A tyrosine on a loop is the landmark of this site, which also takes in short stretches of strand and helix and a loop near the end of the chain. The target is large ribosomal subunit protein uL23 from Candidatus Shapirobacteria.

Target sequence: MTINPSNIILKPIYTEKSLEKQAIDKYYFWVNPKSNKDQIAAAFFAIFNIKPVSVNTSKIIGKIRTDWRTKKTITKPNQKKAIISVPKGKKIDSLIPNTK

Starting binder sequence: SDVDEVIRALEDLVRDESLFDRVMRIIREVARRNPNMPIFNFIANSLEEMRKRGKAREMARKHIEMLRRKFP

Predicted complex (target, then binder):
Amino acid sequence: MTINPSNIILKPIYTEKSLEKQAIDKYYFWVNPKSNKDQIAAAFFAIFNIKPVSVNTSKIIGKIRTDWRTKKTITKPNQKKAIISVPKGKKIDSLIPNTK
Amino acid sequence: SDVDEVIRALEDLVRDESLFDRVMRIIREVARRNPNMPIFNFIANSLEEMRKRGKAREMARKHIEMLRRKFP
């Protein structure tokens, strides 16, 4: 199955810790779980026109839980985070609106 | 151009938030026409998320600036 380049980088991660890391040139994104680092780097460049210094990924395995009332199993989908390091002096200011 | 079409749609959203669904359809259609350009789906996904937070218009302003910088 071919991954569409438009479906590799999904959205920024909006946690307080992720937003604080932007001050040290690290940007966190939810990415397609089937993507690899090379695909993520290419999609990032295509969106922001900035070549990343490095791309690190972390896969989050979907948990299996049982609904206590029905005894049915619910499997949550896998997720993948990408941590993209950008060159010093390159800022991305279009990720989120200002929060105070 | 397709970029200009998205910018005009985002400007409409900034002026009138009730146009959100129409603006989203425009952006998703542009993304469909340009499968090798991930920026359009990224904009659409970000707008959907920011609508949930009541910040769709602010995000649209940032997307307009991003597009004008990238495609002057």

All structures and changes in binding described here are predictions, and none has been measured. The binder is a 72-residue miniprotein that meets the target with its third and fourth helices and the loop leading into the third. Each variant is compared with the parent, meaning the best design so far.

## Variant 1: positions 41 and 69

With serine in place of Asn41 and lysine in place of Arg69, the binder scores level with the parent, which stays. Asn41 rests against target Ser6, whereas the serine hydrogen-bonds to its backbone. On the fourth helix, the lysine gives up Arg69's salt bridge to target Asp93, and binder Lys62 loses its bond to the Asp93 backbone. The gain and losses may cancel, or may all be minor.

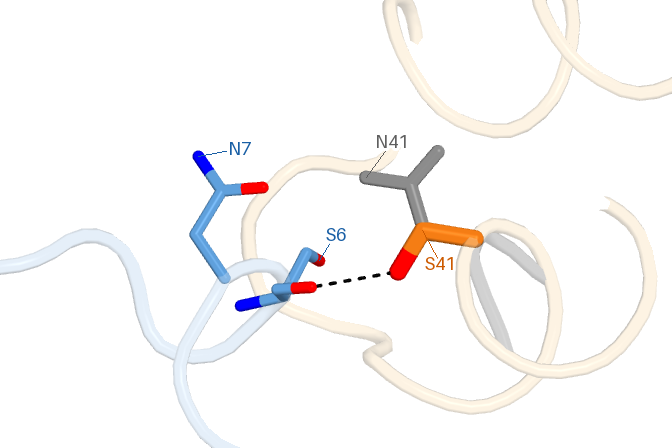
Serine in place of Asn41 beside target Ser6 and Asn7, with the old side chain gray, the new one orange and target residues blue. Each close-up shows one of several predicted models, with close polar atoms joined by dashes; the text goes by what most predictions agree on, which may be fewer bonds.

## Variant 2: three arginines

Lysine in place of each of Arg8, Arg32 and Arg61 scores about the same as the parent and is not kept. These positions, on the first, second and fourth helices, make no lasting target contact before or after, and each keeps its charge. Binder Lys62 slips away from target Asp93 and Ser94 at no evident cost.

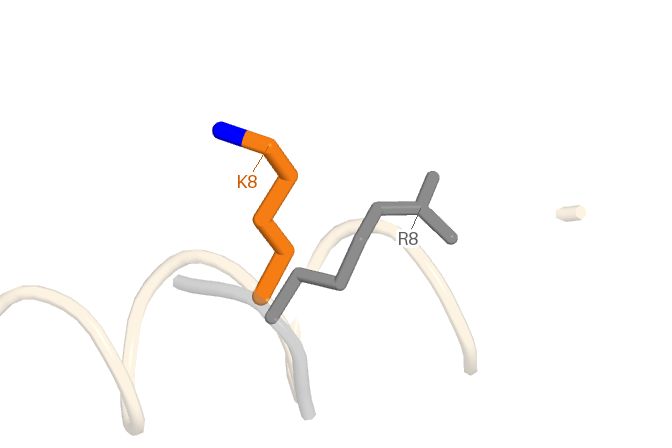
Lysine in place of Arg8, with no target residue near enough to draw.

## Variant 3: positions 46, 58 and 63

Threonine in place of Ser46, alanine in place of Glu58 and tyrosine in place of His63 together score above the parent, and all three carry forward. Ser46 only grazes target Pro12 and Tyr14, while threonine, with its extra methyl, packs against both. Tyr63 lies against target Ser94 and hydrogen-bonds to its backbone, where histidine hardly reached. Ala58 mostly lets go of target Pro97, and binder Met66 leaves Ser94. A closer fit at 46 and 63 is a plausible cause, though no substitution is tested alone.

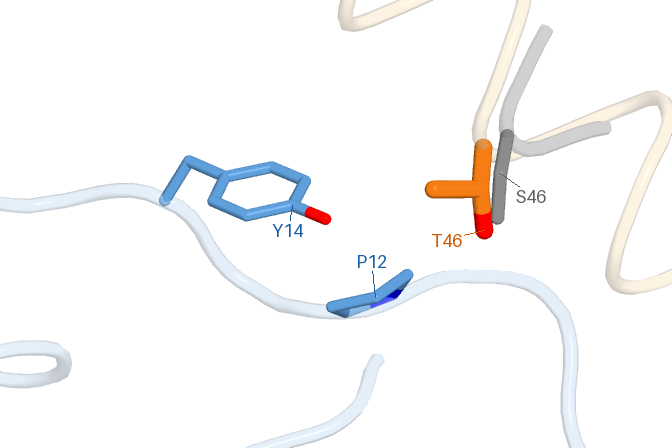
Threonine in place of Ser46, with target Pro12 and Tyr14.

## Variant 4: positions 39 and 42

This variant has tryptophan in place of Ile39 and glutamate in place of Phe42. It scores far below the parent, and no reliable complex is predicted. In the parent's third helix, Ile39 touches target Ile47, and Phe42 fills a hydrophobic pocket lined by target Ile9, Lys11, Pro12, Phe29, Ile47, Phe48 and Leu95. Burying a carboxylate there should be costly, and the tryptophan may add crowding.

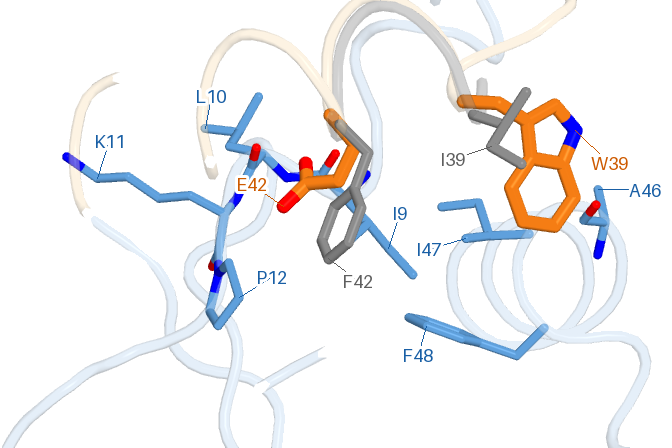
Glutamate in place of Phe42 and tryptophan in place of Ile39, laid onto the parent's pose near target Ile9, Pro12, Ile47 and Phe48.

## Variant 5: positions 36, 45 and 58

With glycine in place of Asn36, histidine in place of Asn45 and glutamate in place of Ala58, the binder scores far below the parent and finds no dependable pose. Asn45 hydrogen-bonds to the backbone of target Leu10, a geometry that a histidine ring may not match. Asn36 only brushes target Pro5 and Ser6, but glycine could loosen its loop. Glu58 is a less likely cause, since the starting design has it.

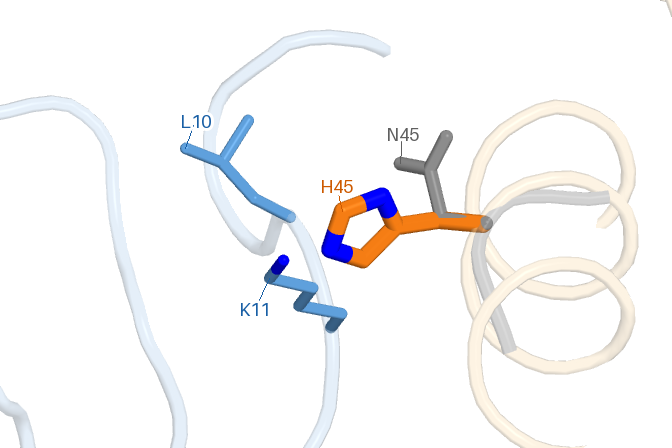
Histidine in place of Asn45, laid onto the parent's pose beside target Leu10 and Lys11.

## Variant 6: positions 42 and 62

Valine in place of Phe42, with isoleucine in place of Lys62, scores far below the parent and leaves the binding mode uncertain. Valine is hydrophobic but probably too small to fill the phenylalanine's pocket. Lys62 bonds to the backbone of target Asp93 and runs along Ser94, Ile96, Pro97 and Asn98, and an isoleucine side chain cannot donate that hydrogen bond. Either loss could be responsible.

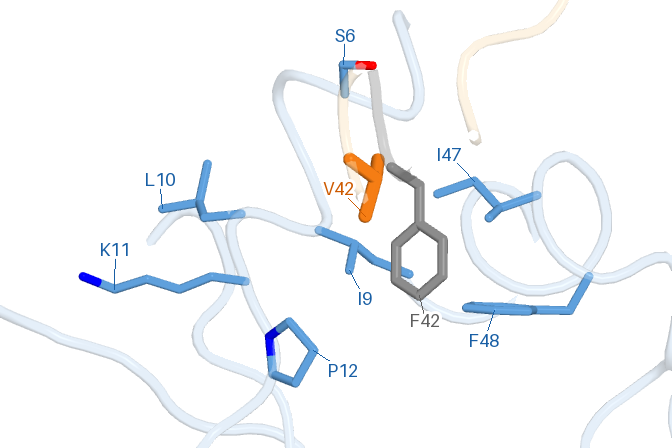
Valine in place of Phe42, among target Ile9, Lys11, Pro12, Ile47 and Phe48.

## Variant 7: positions 49 and 62

The pairing of leucine in place of Glu49 and tryptophan in place of Lys62 scores far below the parent, with no trustworthy model of the complex. Glu49, on the third helix, forms a salt bridge with target Lys11 and leans on Tyr14, and leucine removes its charge. Tryptophan puts a bulky ring where a slender, flexible lysine follows the target backbone. This variant alone cannot separate the two effects.

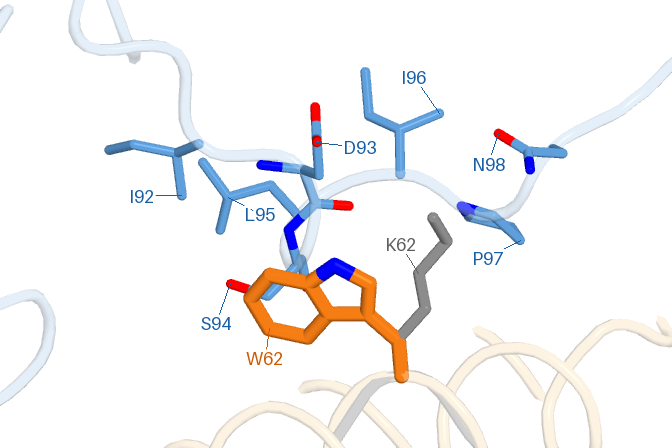
Tryptophan in place of Lys62, laid onto the parent's pose along target Asp93 to Asn98.

## Variant 8: two methionines

Leucine in place of Met50 and phenylalanine in place of Met59 score on a par with the parent and are set aside. Phe59 covers the same stretch as the methionine, target Ser94 to Pro97. Leu50 keeps target Tyr14 but loses Pro97. Binder Phe42, Thr46 and Lys55 also shed contacts, with target Lys11, Tyr14 and Pro97 respectively. These two positions seem to tolerate some exchange among hydrophobic side chains.

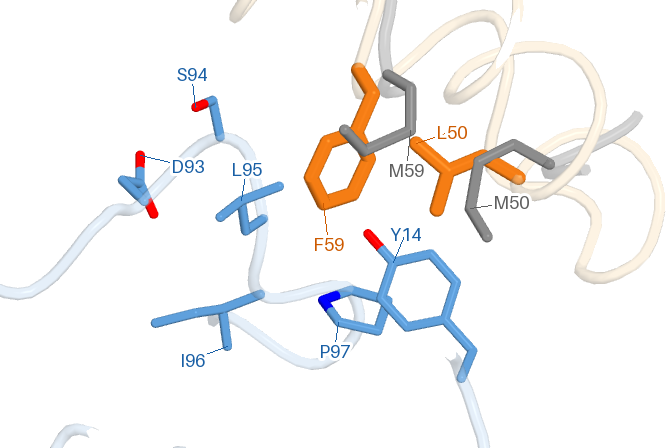
Phenylalanine in place of Met59 and leucine in place of Met50, with target Tyr14 and Ser94 to Pro97.

## Variant 9: positions 49 and 70

With leucine in place of Glu49 and glutamine in place of Lys70, the variant scores above the parent and succeeds it. Leu49 trades the salt bridge to target Lys11 for packing on the rings of Pro12 and Tyr14. Near the end of the fourth helix, Lys70's hydrogen bonds to target Asn49 and the Ala46 backbone give way to one from glutamine to the Ile47 backbone. Binder Lys62 gains contact with target Asp93, while Thr46 loses target Tyr14, and Met50 and Lys55 lose target Pro97.

The salt bridge appears dispensable, perhaps because exposed ion pairs contribute little in water. Since Leu49 is accepted here, Trp62 becomes the likelier cause in variant 7.

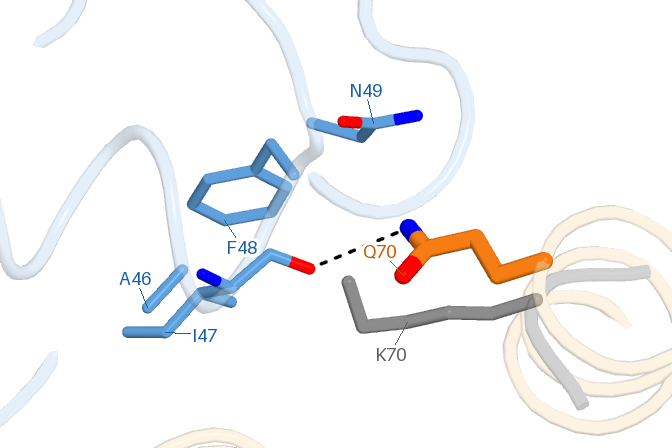
Glutamine in place of Lys70, with target Ala46, Ile47, Phe48 and Asn49.

## Variant 10: positions 63 and 70

Tryptophan in place of Tyr63 and isoleucine in place of Gln70 yield a variant that scores far below the parent and has no convincing pose. Both original side chains hydrogen-bond to the target backbone, Tyr63 at Ser94 and Gln70 at Ile47. Isoleucine has no polar group to offer, and tryptophan is larger and lacks the hydroxyl, so the fourth helix may lose both holds.

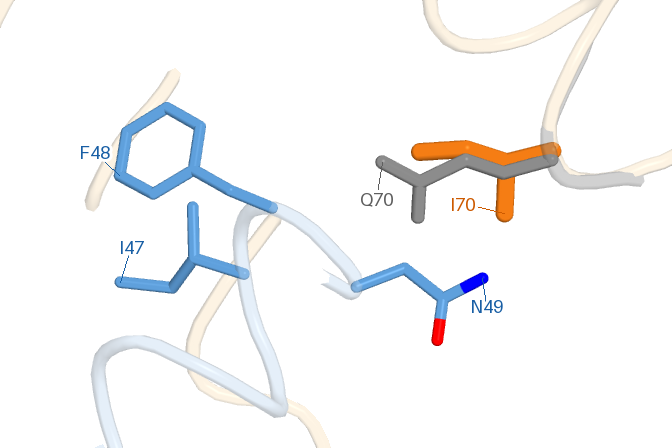
Isoleucine in place of Gln70, laid onto the parent's pose near target Ile47, Phe48 and Asn49.

## Variant 11: positions 46, 49 and 70

Three starting residues return: serine in place of Thr46, glutamate in place of Leu49 and lysine in place of Gln70. The variant scores below the parent. Ser46 still touches target Pro12. Glu49 regains the salt bridge to target Lys11 but leaves Pro12, and Lys70 bonds again to target Ala46 and Asn49 instead of Ile47. Binder Lys62 loses its packing on target Asp93 and a bond to the Ile96 backbone. The restored polar contacts do not seem to repay these losses.

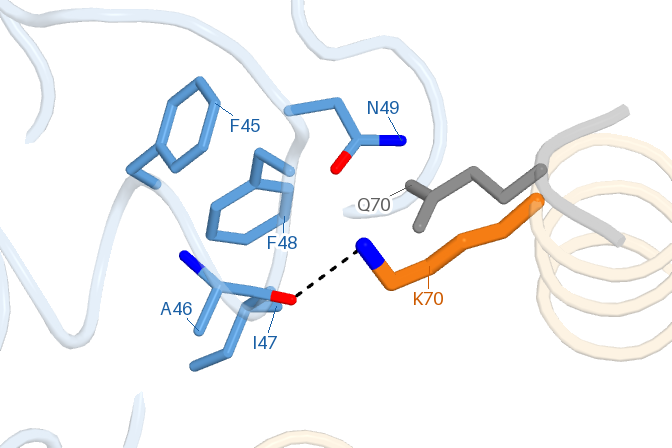
Lysine in place of Gln70, with target Ala46, Ile47, Phe48 and Asn49.

## Variant 12: positions 24 and 49

With valine in place of Met24 and isoleucine in place of Leu49, the binder scores far below the parent, and its placement becomes unreliable. Met24, on the second helix, has no steady target contact, so any effect there probably acts through the binder's fold. Isoleucine keeps the size and character of the leucine lying on target Pro12 and Tyr14. The contacts do not explain the drop.

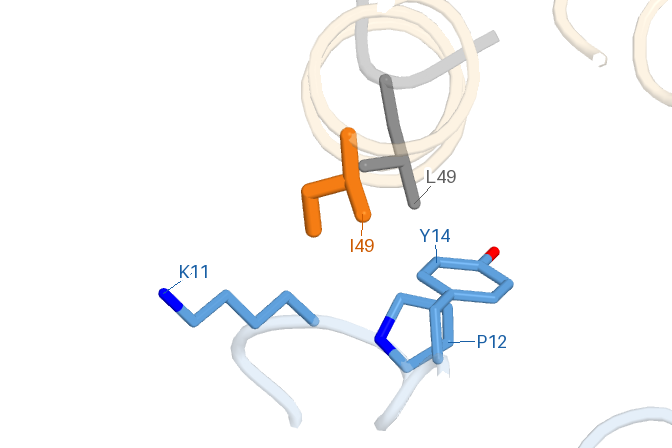
Isoleucine in place of Leu49, with target Lys11, Pro12 and Tyr14.

## Variant 13: positions 49, 55 and 65

Isoleucine in place of Leu49, isoleucine in place of Lys55 and alanine in place of Glu65 score far above the parent, and this variant takes over. Ile49 adds target Lys11 to the packing on Pro12 and Tyr14. On the fourth helix, Lys55's hydrogen bond to the backbone of target Asn98 becomes packing by isoleucine on Pro97 and Asn98. Ala65 makes no lasting contact but removes a negative charge close to target Asp93. Binder Met50 and Arg53 now reach target Pro97 and Ala58 meets target Thr99, though Tyr63 loses its bond to target Ser94.

Wider nonpolar contact and less repulsion probably share the gain. Ile49's presence here also points to Val24 as the trouble in variant 12.

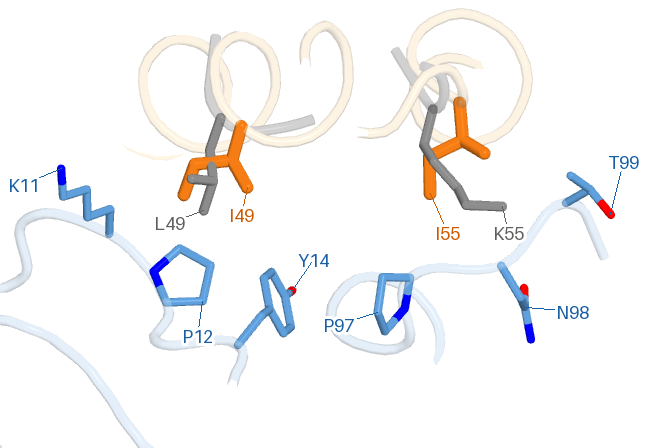
Isoleucine in place of both Leu49 and Lys55, with target Lys11, Pro12, Tyr14, Pro97, Asn98 and Thr99.

## Variant 14: positions 38 and 66

The binder with alanine in place of Pro38 and glutamate in place of Met66 scores far below the parent and lacks a well-defined pose. Pro38, early in the third helix, nestles against target Ser6, Ala46 and Ile47, and alanine offers less surface and less rigidity. Met66 lies on target Phe48, a poor partner for a carboxylate. Both substitutions probably weaken the packing around Phe42's pocket.

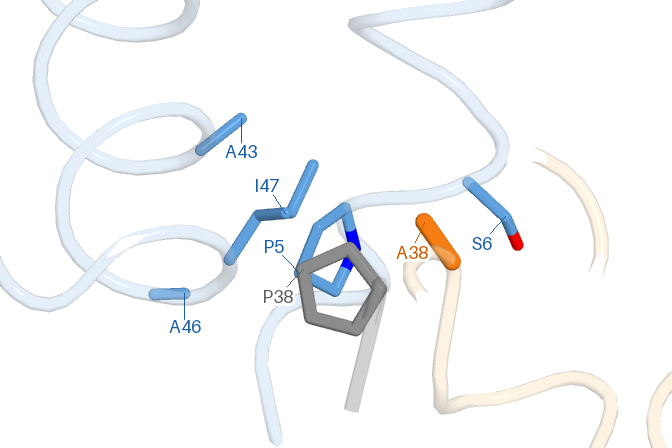
Alanine in place of Pro38, with target Pro5, Ser6, Ala43, Ala46 and Ile47.

## Variant 15: positions 35 and 49

Leucine in place of Pro35 and valine in place of Ile49 score far below the parent. In the loop, Leu35 keeps the backbone bond to target Ser6, adds another and touches target Asn4. The shorter Val49 holds target Lys11 and Tyr14 but loses Pro12. Binder Met59 shifts from target Ile96 to Ser94, Tyr63 regains its bond to Ser94, and Met66 leaves target Phe48. Lost hydrophobic packing or a more flexible loop may contribute, but the contacts hardly account for so large a fall.

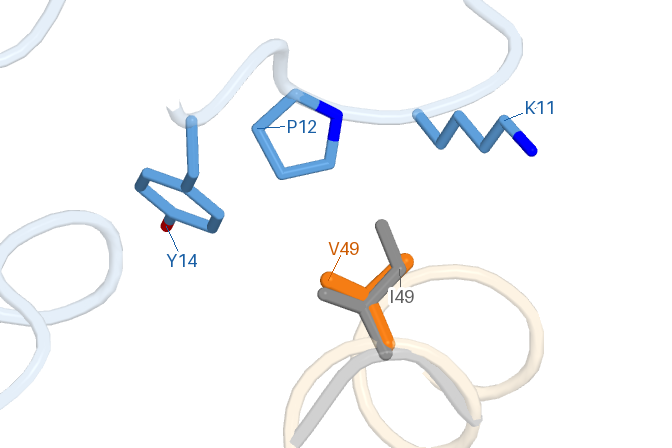
Valine in place of Ile49, with target Lys11, Pro12 and Tyr14.

## Variant 16: positions 50, 55 and 59

This variant carries phenylalanine in place of Met50, leucine in place of Ile55 and aspartate in place of Met59. It scores far below the parent, without a credible complex. All three original residues touch target Pro97, with Met50 also on Tyr14, Ile55 on Asn98 and Met59 on Ile96. Aspartate is the main suspect, as it brings charge into a nonpolar cluster where phenylalanine is tolerated at 59. The ring at 50 could also crowd its neighbors.

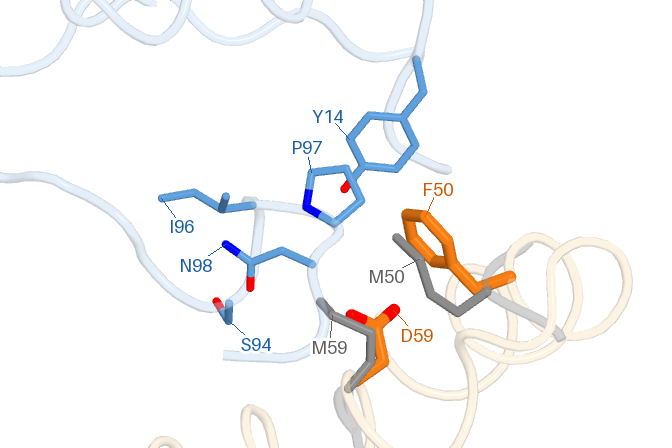
Phenylalanine in place of Met50 and aspartate in place of Met59, laid onto the parent's pose near target Tyr14, Ile96 and Pro97.

## Variant 17: positions 42 and 66

With alanine in place of Phe42 and serine in place of Met66, the design scores far below the parent, and no pose is predicted with assurance. Alanine would leave the hydrophobic pocket largely empty, and serine would give up most of the methionine's cover of target Phe48. Every variant lacking Phe42 fares this way, although each carries a second substitution.

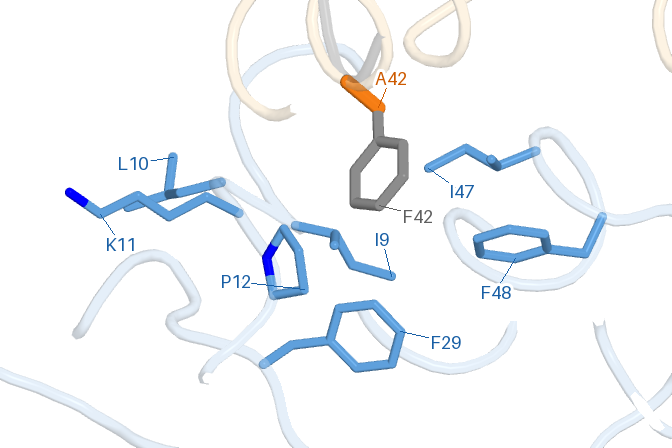
Alanine in place of Phe42, laid onto the parent's pose among target Ile9, Pro12, Phe29, Ile47 and Phe48.

## Variant 18: positions 38, 49 and 58

Phenylalanine in place of Pro38, with glutamate in place of both Ile49 and Ala58, scores far below the parent. Phe38 keeps target Ala46 and Ile47 and reaches Pro5 and Ala43 but leaves Ser6, to which binder Met37 also loses its backbone bond. Glu49 pairs with target Lys11 at the expense of packing on Pro12 and Tyr14. Glu58 leaves target Thr99 and only skims Pro97 and Asn98. Binder Arg53 and Ile55 lose target Pro97 and Asn98 respectively, while Met66 gains target Ser94. As in variant 11, the salt bridge seems a poor exchange for packing.

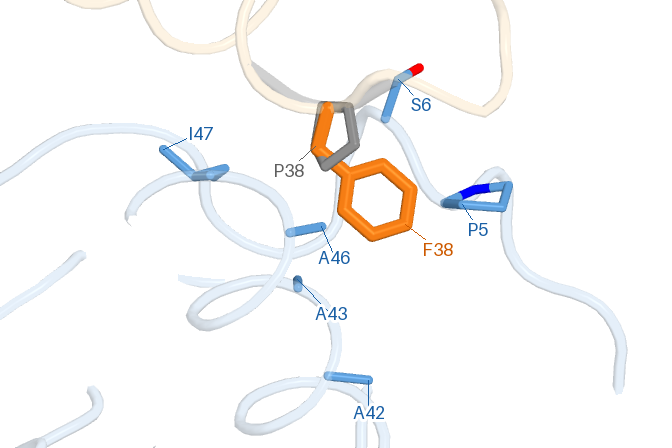
Phenylalanine in place of Pro38, with target Pro5, Ser6, Ala43, Ala46 and Ile47.

## The resulting design

Variant 13 is the best overall, scoring far above the starting design with a confidently predicted interface. It carries Thr46, Ile49, Ile55, Ala58, Tyr63, Ala65 and Gln70.

Final binder sequence: SDVDEVIRALEDLVRDESLFDRVMRIIREVARRNPNMPIFNFIANTLEIMRKRGIARAMARKYIAMLRRQFP

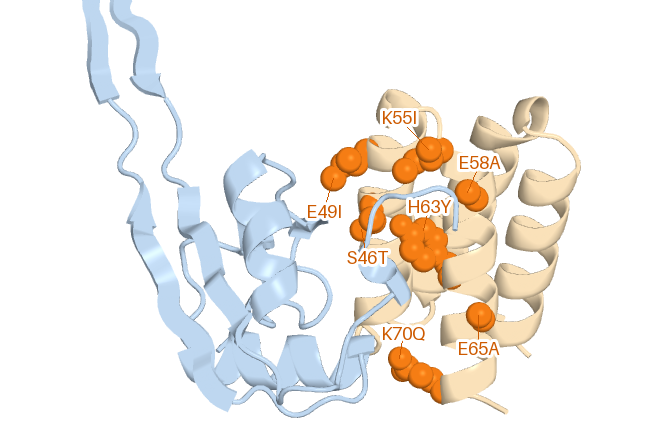
The whole final complex, with the target pale blue, the binder pale orange and side chains that differ from the start as orange spheres.

## What the target asks of a binder

The predictions favor a hydrophobic center built on binder Phe42, which fills the pocket between target Ile9, Pro12, Phe29, Ile47, Phe48 and Leu95, flanked by binder Pro38, Ile39 and Met66. They also favor nonpolar cover for target Pro12, Tyr14 and Pro97: threonine at binder position 46, isoleucine or leucine at 49, isoleucine at 55, and methionine or a comparable hydrophobic residue at 50 and 59.

Around this core, the favored designs hydrogen-bond from the backbone of binder Pro35 and Met37 to target Ser6, and from Asn45 and Gln70 to the target backbone at Leu10 and Ile47. Binder Lys62 bonds to target Asp93, Ile96 and Asn98, with Tyr63 resting on target Ser94 and small, neutral alanines at 58 and 65.

Because substitutions come in groups, these preferences are inferred. The predictions argue against shrinking Phe42, putting acidic residues at 42, 49, 59 or 66, leaving a negative charge near target Asp93, and making 62 or 70 hydrophobic. They also suggest caution in replacing Pro35, Pro38 or Met24, which may help hold the binder's shape.